Mutating a minibinder against a DUF2247 family protein

The target is a DUF2247 family protein from Pseudomonas citronellolis, possibly a single domain of it.

Target sequence: MVLDGGFCFSEAPWLGWGDIAYGLEHGFLSPVGVVEYAVEGLSAESPVEEYELACMTGDDASDVRECVGRLAASSAQDIEEAKKSWIFLIFLWVFNNKNKYRDPLGVLRSCMRILIIQSLLLL

Starting binder sequence: LKELLEFVAQAGFSDEAYEIIADAIIDGERRKANAPKLLKSKGHLSRKDNSKALKAFKKKHGLN

Computed backbone of the complex, before any changes:
Amino acid sequence: MVLDGGFCFSEAPWLGWGDIAYGLEHGFLSPVGVVEYAVEGLSAESPVEEYELACMTGDDASDVRECVGRLAASSAQDIEEAKKSWIFLIFLWVFNNKNKYRDPLGVLRSCMRILIIQSLLLL
Amino acid sequence: LKELLEFVAQAGFSDEAYEIIADAIIDGERRKANAPKLLKSKGHLSRKDNSKALKAFKKKHGLN
Repeated sequence: MVLDGGFCFSEAPWLGWGDIAYGLEHGFLSPVGVVEYAVEGLSAESPVEEYELACMTGDDASDVRECVGRLAASSAQDIEEAKKSWIFLIFLWVFNNKNKYRDPLGVLRSCMRILIIQSLLLL
Repeated sequence: LKELLEFVAQAGFSDEAYEIIADAIIDGERRKANAPKLLKSKGHLSRKDNSKALKAFKKKHGLN
């Protein structure tokens, strides 16, 4: 499932570029969504690379992935913190849109399998 | 927050999985509650001002 970039910024503006790279890699956010997140997050302190990312279109997915990779490489990464952030966003998204799903609880179960809960839940 | 956690409880996750999920949701809600302060400290612009800043950046660098 793919979340909107605007939603991700509105609900989780603390995400670092390592967190964004994680979501892009796992398909929680599209290249278009990454650009939307970058646009929403611009500030006076934003480096030129973030402005360049915000200027991209989602049509050039390889350029978006490359740019996010460089941004993520310059910051500390914590995969477990990234997973927590995406659990929050995905579960909130599904809850807010539950009337749009045939089986919203099944969607939650499927997303947790991607987020590696499956390896911890062999019961 | 409580409504979301009750919704997730219906999914039938194990107690261990639910604890992980609930921790993530509670942490996210806490960080979201602090978001206005975080954005202000970064000098975050309004959506309208960001659009203007992006246009100015594009013009300065010859982009469309």

None of these binders has been made or assayed, so every structure and binding effect here is a prediction.

The first variant changes valine 8 to leucine and glutamate 29 to lysine, and it ranks better than the starting design. Both side chains keep their partners: position 8, in the binder's first helix, rests on target Phe91, and position 29, in the second, on target Phe88. Around them, binder Leu4 and Phe7 reach Phe91 and binder Ile21 reaches target Ile116, while contacts with target Pro104, Leu105 and Leu108 are lost. The longer leucine may settle the helix around Phe91, but its share of the gain cannot be separated from the lysine's. Both mutations enter the incumbent, the best design so far.

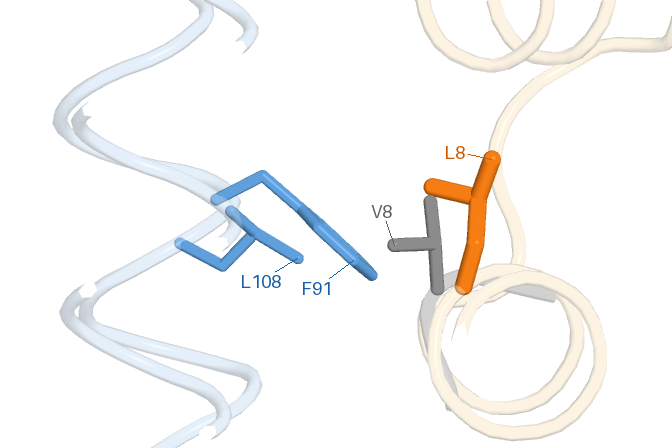
Valine 8 to leucine near target Phe91 and Leu108, with the old side chain in gray, the new in orange and target residues in blue. Each close-up shows one of several predicted models, with close polar atoms joined by dashes; the description keeps to bonds found in a majority of the models.

Phenylalanine 7 to tryptophan, with leucine 54 to histidine, leaves the ranking about level. The larger ring keeps its contacts around target Phe91 and Phe95 and extends to Pro104 and Leu108. In the binder's third helix, His54 retains the leucine's packing and adds a hydrogen bond to the backbone of target Ala54. The added contacts bring no net benefit, and the incumbent stays.

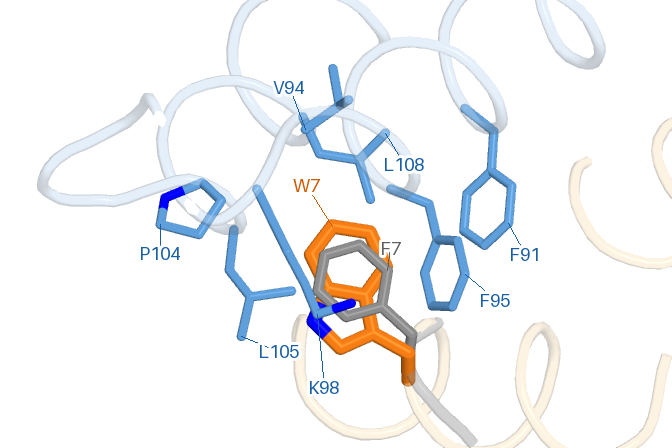
Phenylalanine 7 to tryptophan among target Phe91, Val94, Phe95, Lys98, Pro104, Leu105 and Leu108.

A variant with glycine 28 to methionine and histidine 44 to arginine underperforms in silico. Where the glycine only grazed target Trp14 and Phe88, methionine presses on both and on Lys84 and Ser85. In the binder's loop, Arg44 forms a salt bridge with target Glu40 but leaves Gly41, and binder Leu39 loses target Phe9. Crowding at position 28 or a disturbed loop could outweigh the new bridge.

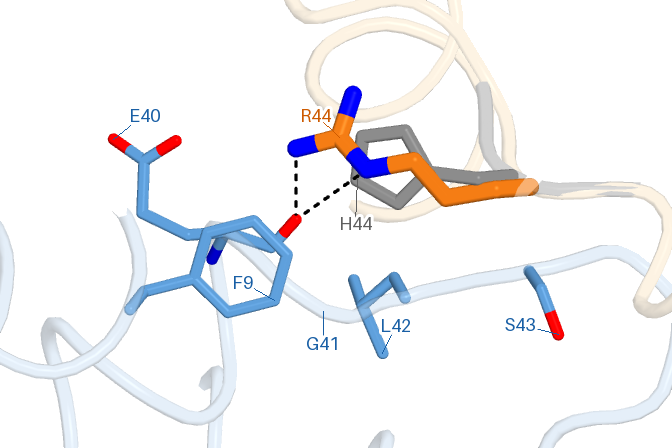
Histidine 44 to arginine beside target Phe9, Glu40, Gly41, Leu42 and Ser43.

With glycine 43 to phenylalanine and histidine 44 to tyrosine, predicted binding is essentially unchanged. Neither new ring holds a lasting contact. The loop gives up the glycine's backbone hydrogen bond with target Ala44 and the histidine's hold on target Phe9, Glu40 and Gly41. That these losses cost so little suggests they are secondary contacts. Neither mutation is kept.

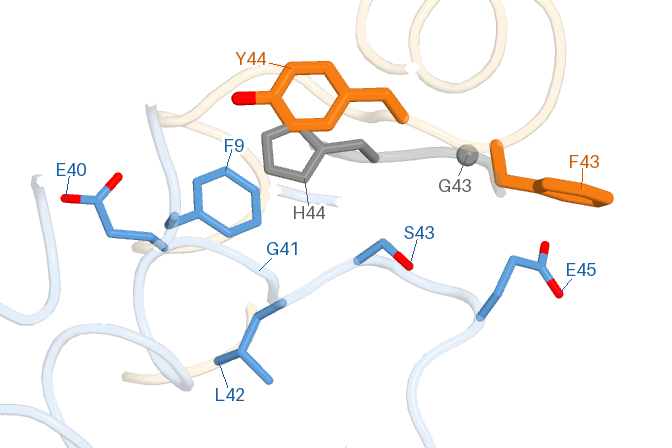
Glycine 43 to phenylalanine and histidine 44 to tyrosine near target Phe9, Glu40 to Ser43, and Glu45.

Changing glutamate 3 to phenylalanine and lysine 42 to glutamine also makes no real difference. Position 3 only brushes target Phe95 in either form. Position 42 bonds to target Ser43 through its backbone, which glutamine supplies as well as lysine. The incumbent holds.

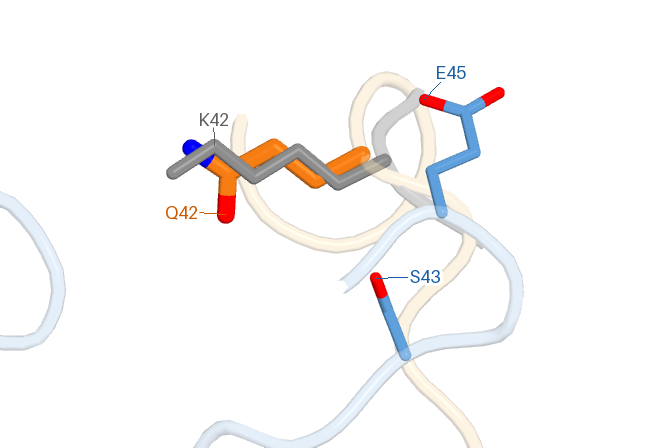
Lysine 42 to glutamine near target Ser43 and Glu45.

Aspartate 27 to glutamate, together with glycine 28 to glutamine, ranks worse. Binder Glu27 keeps the salt bridge to target Lys84 and remains near the like-charged target Glu81, but no longer packs against the lysine. Gln28 hydrogen-bonds to target Trp14 and lies against Phe88. Both variants that put a side chain at position 28 lose ground despite new contacts, which hints that the helix needs glycine's close approach, although each carries another mutation.

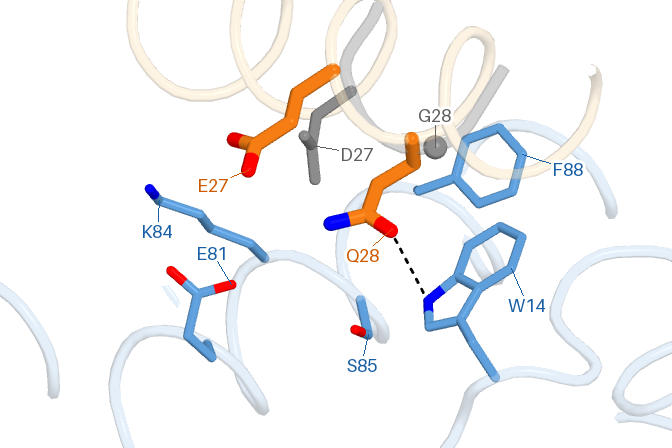
Aspartate 27 to glutamate and glycine 28 to glutamine among target Trp14, Glu81, Lys84, Ser85 and Phe88.

Predicted binding is weaker with leucine 39 to glutamate and lysine 58 to tyrosine. The leucine, in the second helix, covered target Phe9 and Pro13, and the glutamate holds neither. Nearby, binder Leu38 leaves target Trp14 and binder His44 leaves Phe9. Tyr58 touches target Cys55 as the lysine did. A charge facing a nonpolar patch is a plausible cause, though the tyrosine may contribute.

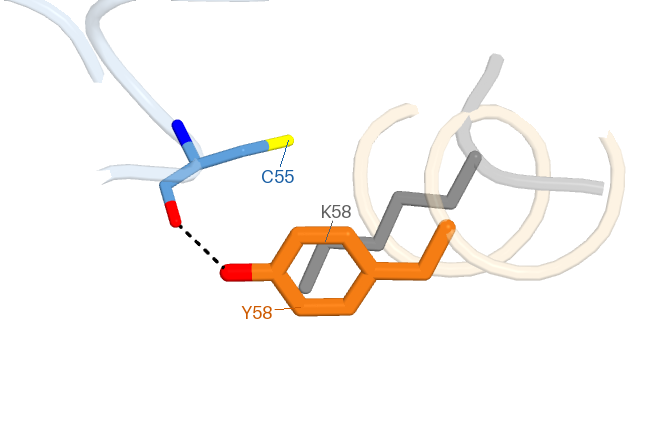
Lysine 58 to tyrosine next to target Cys55.

Isoleucine 25 to threonine and serine 41 to aspartate together rank about the same as the incumbent, which is retained. The smaller threonine still meets target Phe91 and adds Phe88, and binder Ile21 now reaches Phe91 too, perhaps making up for the lost bulk. Ser41 hardly touched target Glu45, and the aspartate finds no stable partner.

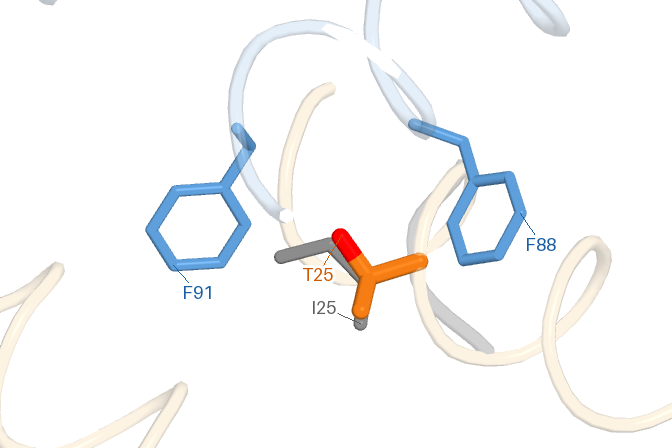
Isoleucine 25 to threonine against target Phe88 and Phe91.

The variant carrying glutamine 10 to tyrosine and arginine 31 to lysine performs on a par with the incumbent and is set aside. The glutamine lay against target Leu105, whereas the tyrosine only skims it and Arg109. Lys31 repeats the arginine's packing on target Trp14 and salt bridge to Glu81, as another long, positive side chain can. Binder Asp27 loses its bridge to target Lys84 without evident cost.

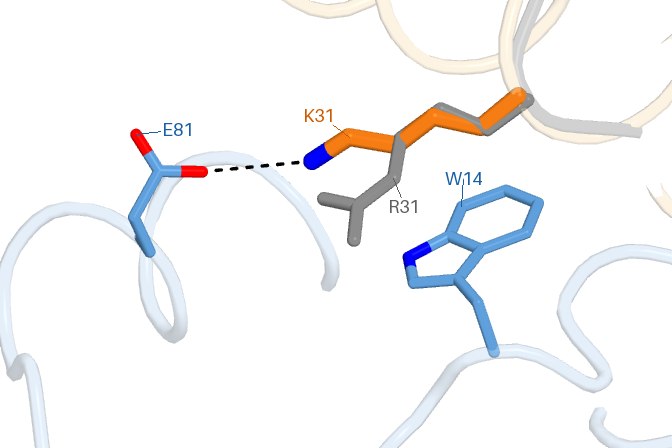
Arginine 31 to lysine with target Trp14 and Glu81.

Leucine 4 to proline, paired with lysine 42 to arginine, outperforms the incumbent in silico. Pro4 stays on target Phe91 and Phe95 but gives up Leu92; proline is often tolerated in a helix's first turn, where its missing amide hydrogen matters little. Arg42 keeps the backbone bond to target Ser43, and binder Leu45 gains packing on target Leu42. These small shifts do not clearly explain the improvement. Both mutations are carried forward.

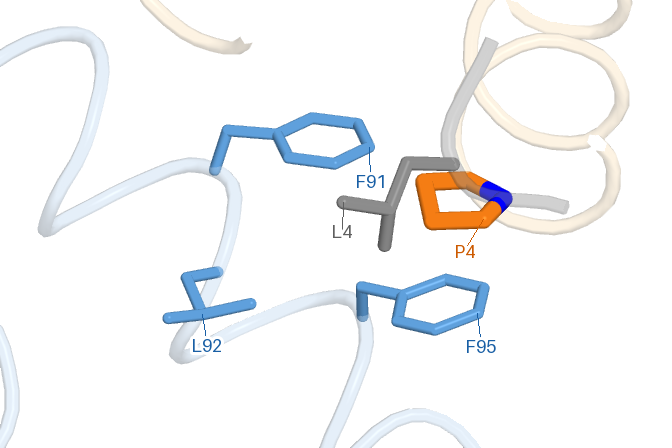
Leucine 4 to proline near target Phe91, Leu92 and Phe95.

Serine 14 to isoleucine with phenylalanine 57 to asparagine ranks worse. Position 14, in a loop, trades a hydrogen bond to the backbone of target Leu120 for packing on Leu120 and Leu123. In the third helix, Phe57 spanned target Val48, Tyr51, Glu52 and Cys55, while the small, polar asparagine reaches only Tyr51. Binder Leu63 also comes off Cys55. Uncovering this patch probably hurts, though the lost hydrogen bond could matter too.

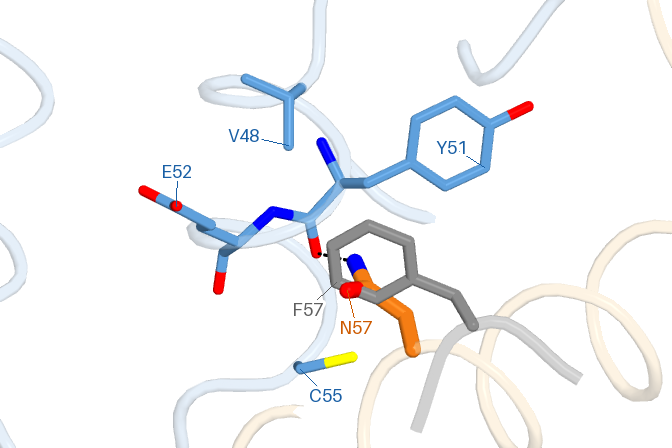
Phenylalanine 57 to asparagine facing target Val48, Tyr51, Glu52 and Cys55.

The ranking holds steady with isoleucine 21 to leucine and alanine 53 to leucine, so neither is adopted. Leu21 sits on target Ile87, Met112 and Ile116 just as its isomer did. Leu53 extends from a faint touch on target Tyr51 to packing on Ser43, Ala44 and Tyr51. Binder Arg42 and Asn50 gain hydrogen bonds to the target backbone while binder Gly43 and Leu45 lose theirs, so gains and losses may cancel.

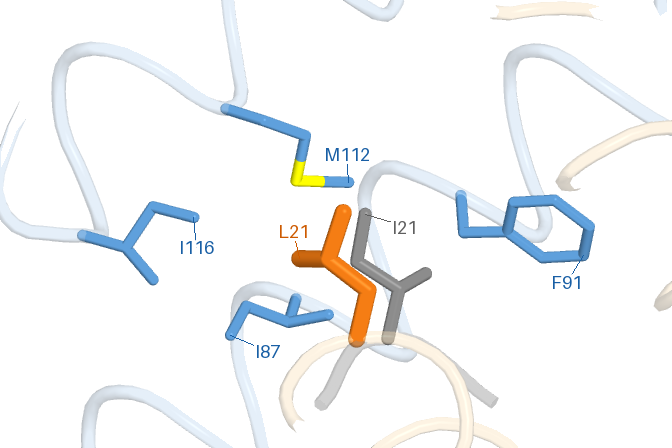
Isoleucine 21 to leucine among target Ile87, Phe91, Met112 and Ile116.

Glutamate 3 to aspartate and lysine 58 to alanine leave predicted binding much as it was. Position 3 is still at the fringe of target Phe95. Alanine gives up most of the lysine's contact with target Cys55, and binder Lys29 slips off target Phe88. A long side chain at position 58 thus seems dispensable, but the incumbent is not displaced.

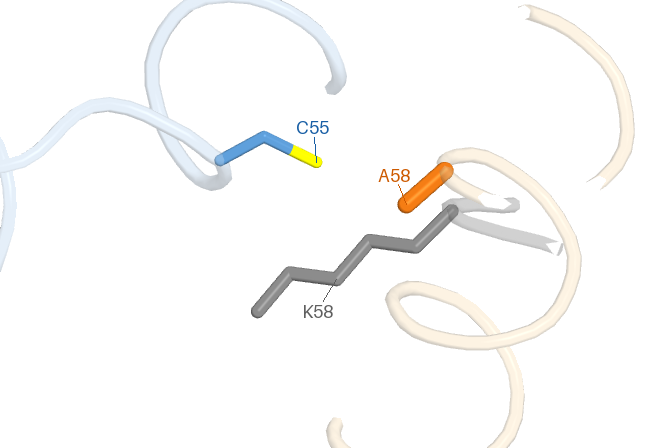
Lysine 58 to alanine beside target Cys55.

Predicted binding is stronger with alanine 17 to glutamate and asparagine 50 to threonine. Position 17, in the second helix, exchanges packing on target Leu121 for a salt bridge with target Arg113, and binder Ile20 gains contact with target Leu120. Thr50 stays against target Leu42 but drops the asparagine's hydrogen bond to the backbone of Val39. The charge pair is a tempting explanation, but this variant does not isolate it. Both mutations join the incumbent.

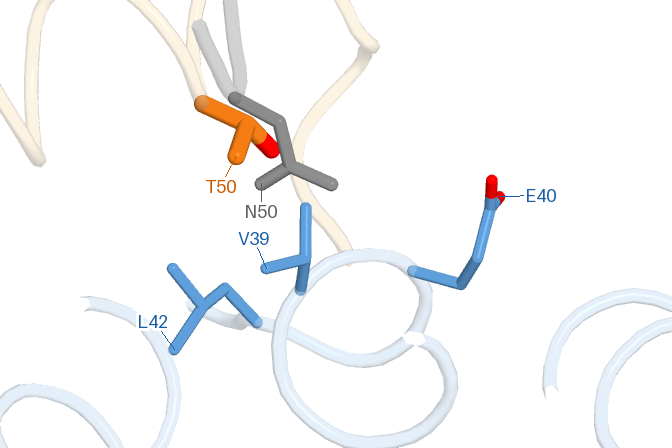
Asparagine 50 to threonine near target Val39, Glu40 and Leu42.

A variant with lysine 32 to leucine and alanine 53 to valine is roughly tied with the new incumbent and is not kept. Leu32 still leans on target Glu11 but cannot form the lysine's salt bridge, while Val53 makes fuller contact with target Tyr51. Either the bridge is worth little or the added packing offsets its loss.

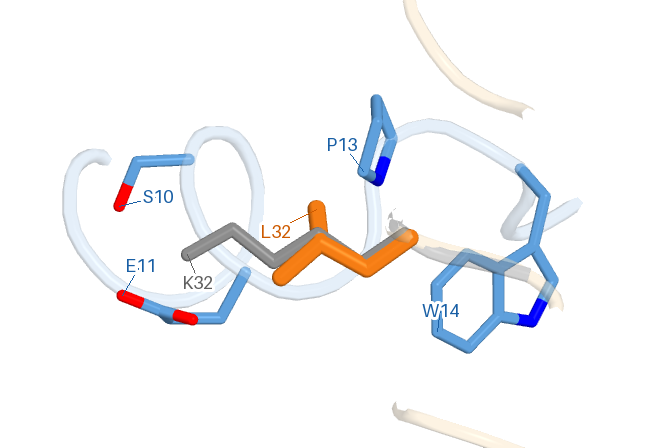
Lysine 32 to leucine near target Ser10, Glu11, Pro13 and Trp14.

Leucine 8 to isoleucine, combined with leucine 39 to glutamate, ranks far worse. Ile8 still touches target Phe91, but binder Phe7 moves off target Val94 and back onto Pro104 and Leu108, as in the starting design, and binder Phe13 loses Leu108. Isoleucine, like the original valine, branches close to the backbone and may seat the helix less well. Glu39 keeps target Pro13 but loses Phe9. Both variants with this glutamate decline, which strengthens the case for a nonpolar residue there.

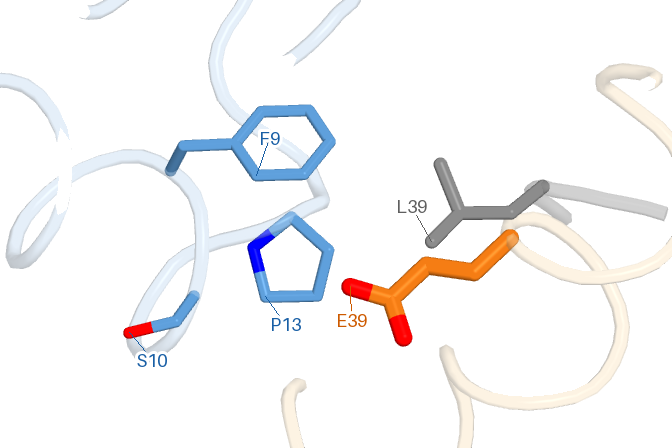
Leucine 39 to glutamate facing target Phe9, Ser10 and Pro13.

Glutamate 17 to lysine with arginine 31 to lysine scarcely moves the ranking, and the incumbent stands. Lys17 loses the salt bridge to target Arg113 and only grazes Ile116 and Ile117. Lys31 again preserves the contacts with target Trp14 and Glu81, and binder Asp27 again loses its bridge. Since Lys31 also appeared in an earlier neutral variant, the charge reversal at position 17 seems cheap, casting doubt on the Arg113 bridge as the source of the earlier gain.

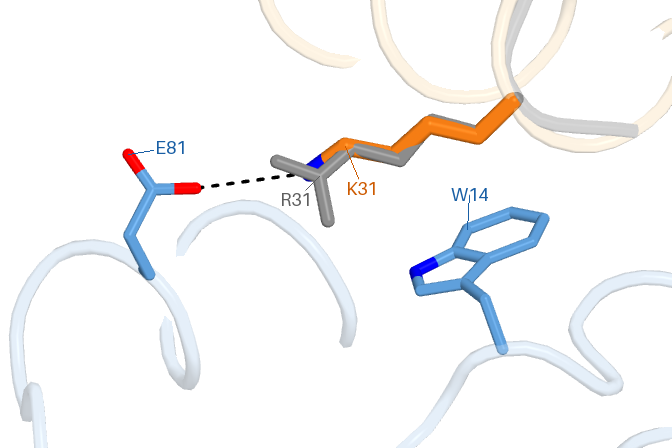
Arginine 31 to lysine alongside target Trp14 and Glu81.

With arginine 47 to tyrosine and lysine 58 to phenylalanine, predicted binding is much weaker. Arg47, in the third helix, formed a salt bridge with target Glu40, and the tyrosine makes no persistent contact. Phe58 stays on target Cys55, and binder Asp27 loses its bridge to target Lys84, as it has in neutral variants. Losing Arg47 may be the main cost, but both variants with an aromatic ring at position 58 rank worse, so the phenylalanine is also suspect.

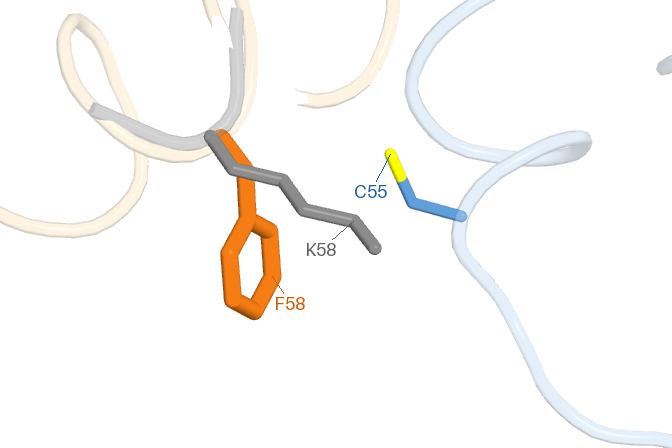
Lysine 58 to phenylalanine next to target Cys55.

The best design overall carries leucine 4 to proline, valine 8 to leucine, alanine 17 to glutamate, glutamate 29 to lysine, lysine 42 to arginine and asparagine 50 to threonine. It ranks far better than the start, and its interface is predicted with confidence.

Final binder sequence: LKEPLEFLAQAGFSDEEYEIIADAIIDGKRRKANAPKLLKSRGHLSRKDTSKALKAFKKKHGLN

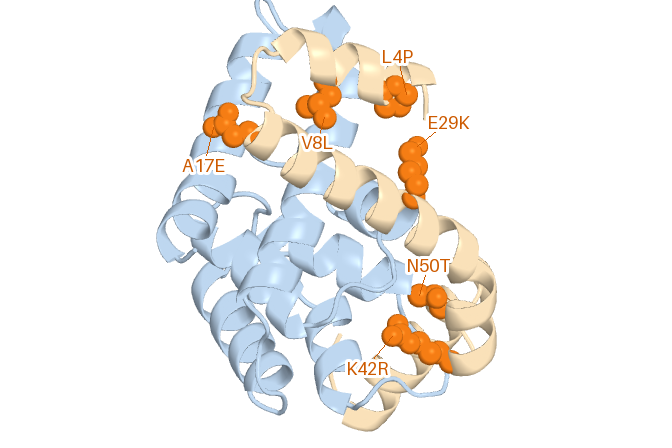
The whole final complex, with the target in pale blue, the binder in pale orange and side chains that differ from the start as orange spheres.

Because mutations came in pairs, the preferences at single positions are inferences. The predictions favor a binder that covers the target's nonpolar patches. Binder Pro4, Phe7, Leu8 and Ile25 gather around target Phe91, with leucine apparently preferred at position 8 over valine or isoleucine. Binder Phe13 and an aliphatic residue at position 21 cover target Met112 and its neighbors. Position 39 appears to need a hydrophobic side chain for target Phe9 and Pro13, and position 57 a large one, such as phenylalanine, for the surface from target Val48 to Cys55.

Among the polar contacts, the predictions favor keeping binder Arg47 opposite target Glu40, and they accept arginine or lysine at position 31 opposite target Glu81. The salt bridges from binder positions 17, 27 and 32 look less important. The changes to avoid are glutamate at position 39, a small polar residue at 57, a long side chain in place of Gly28 and, more tentatively, an aromatic ring at 58. Extra bulk at positions 7 and 53 adds contacts without any predicted gain in binding.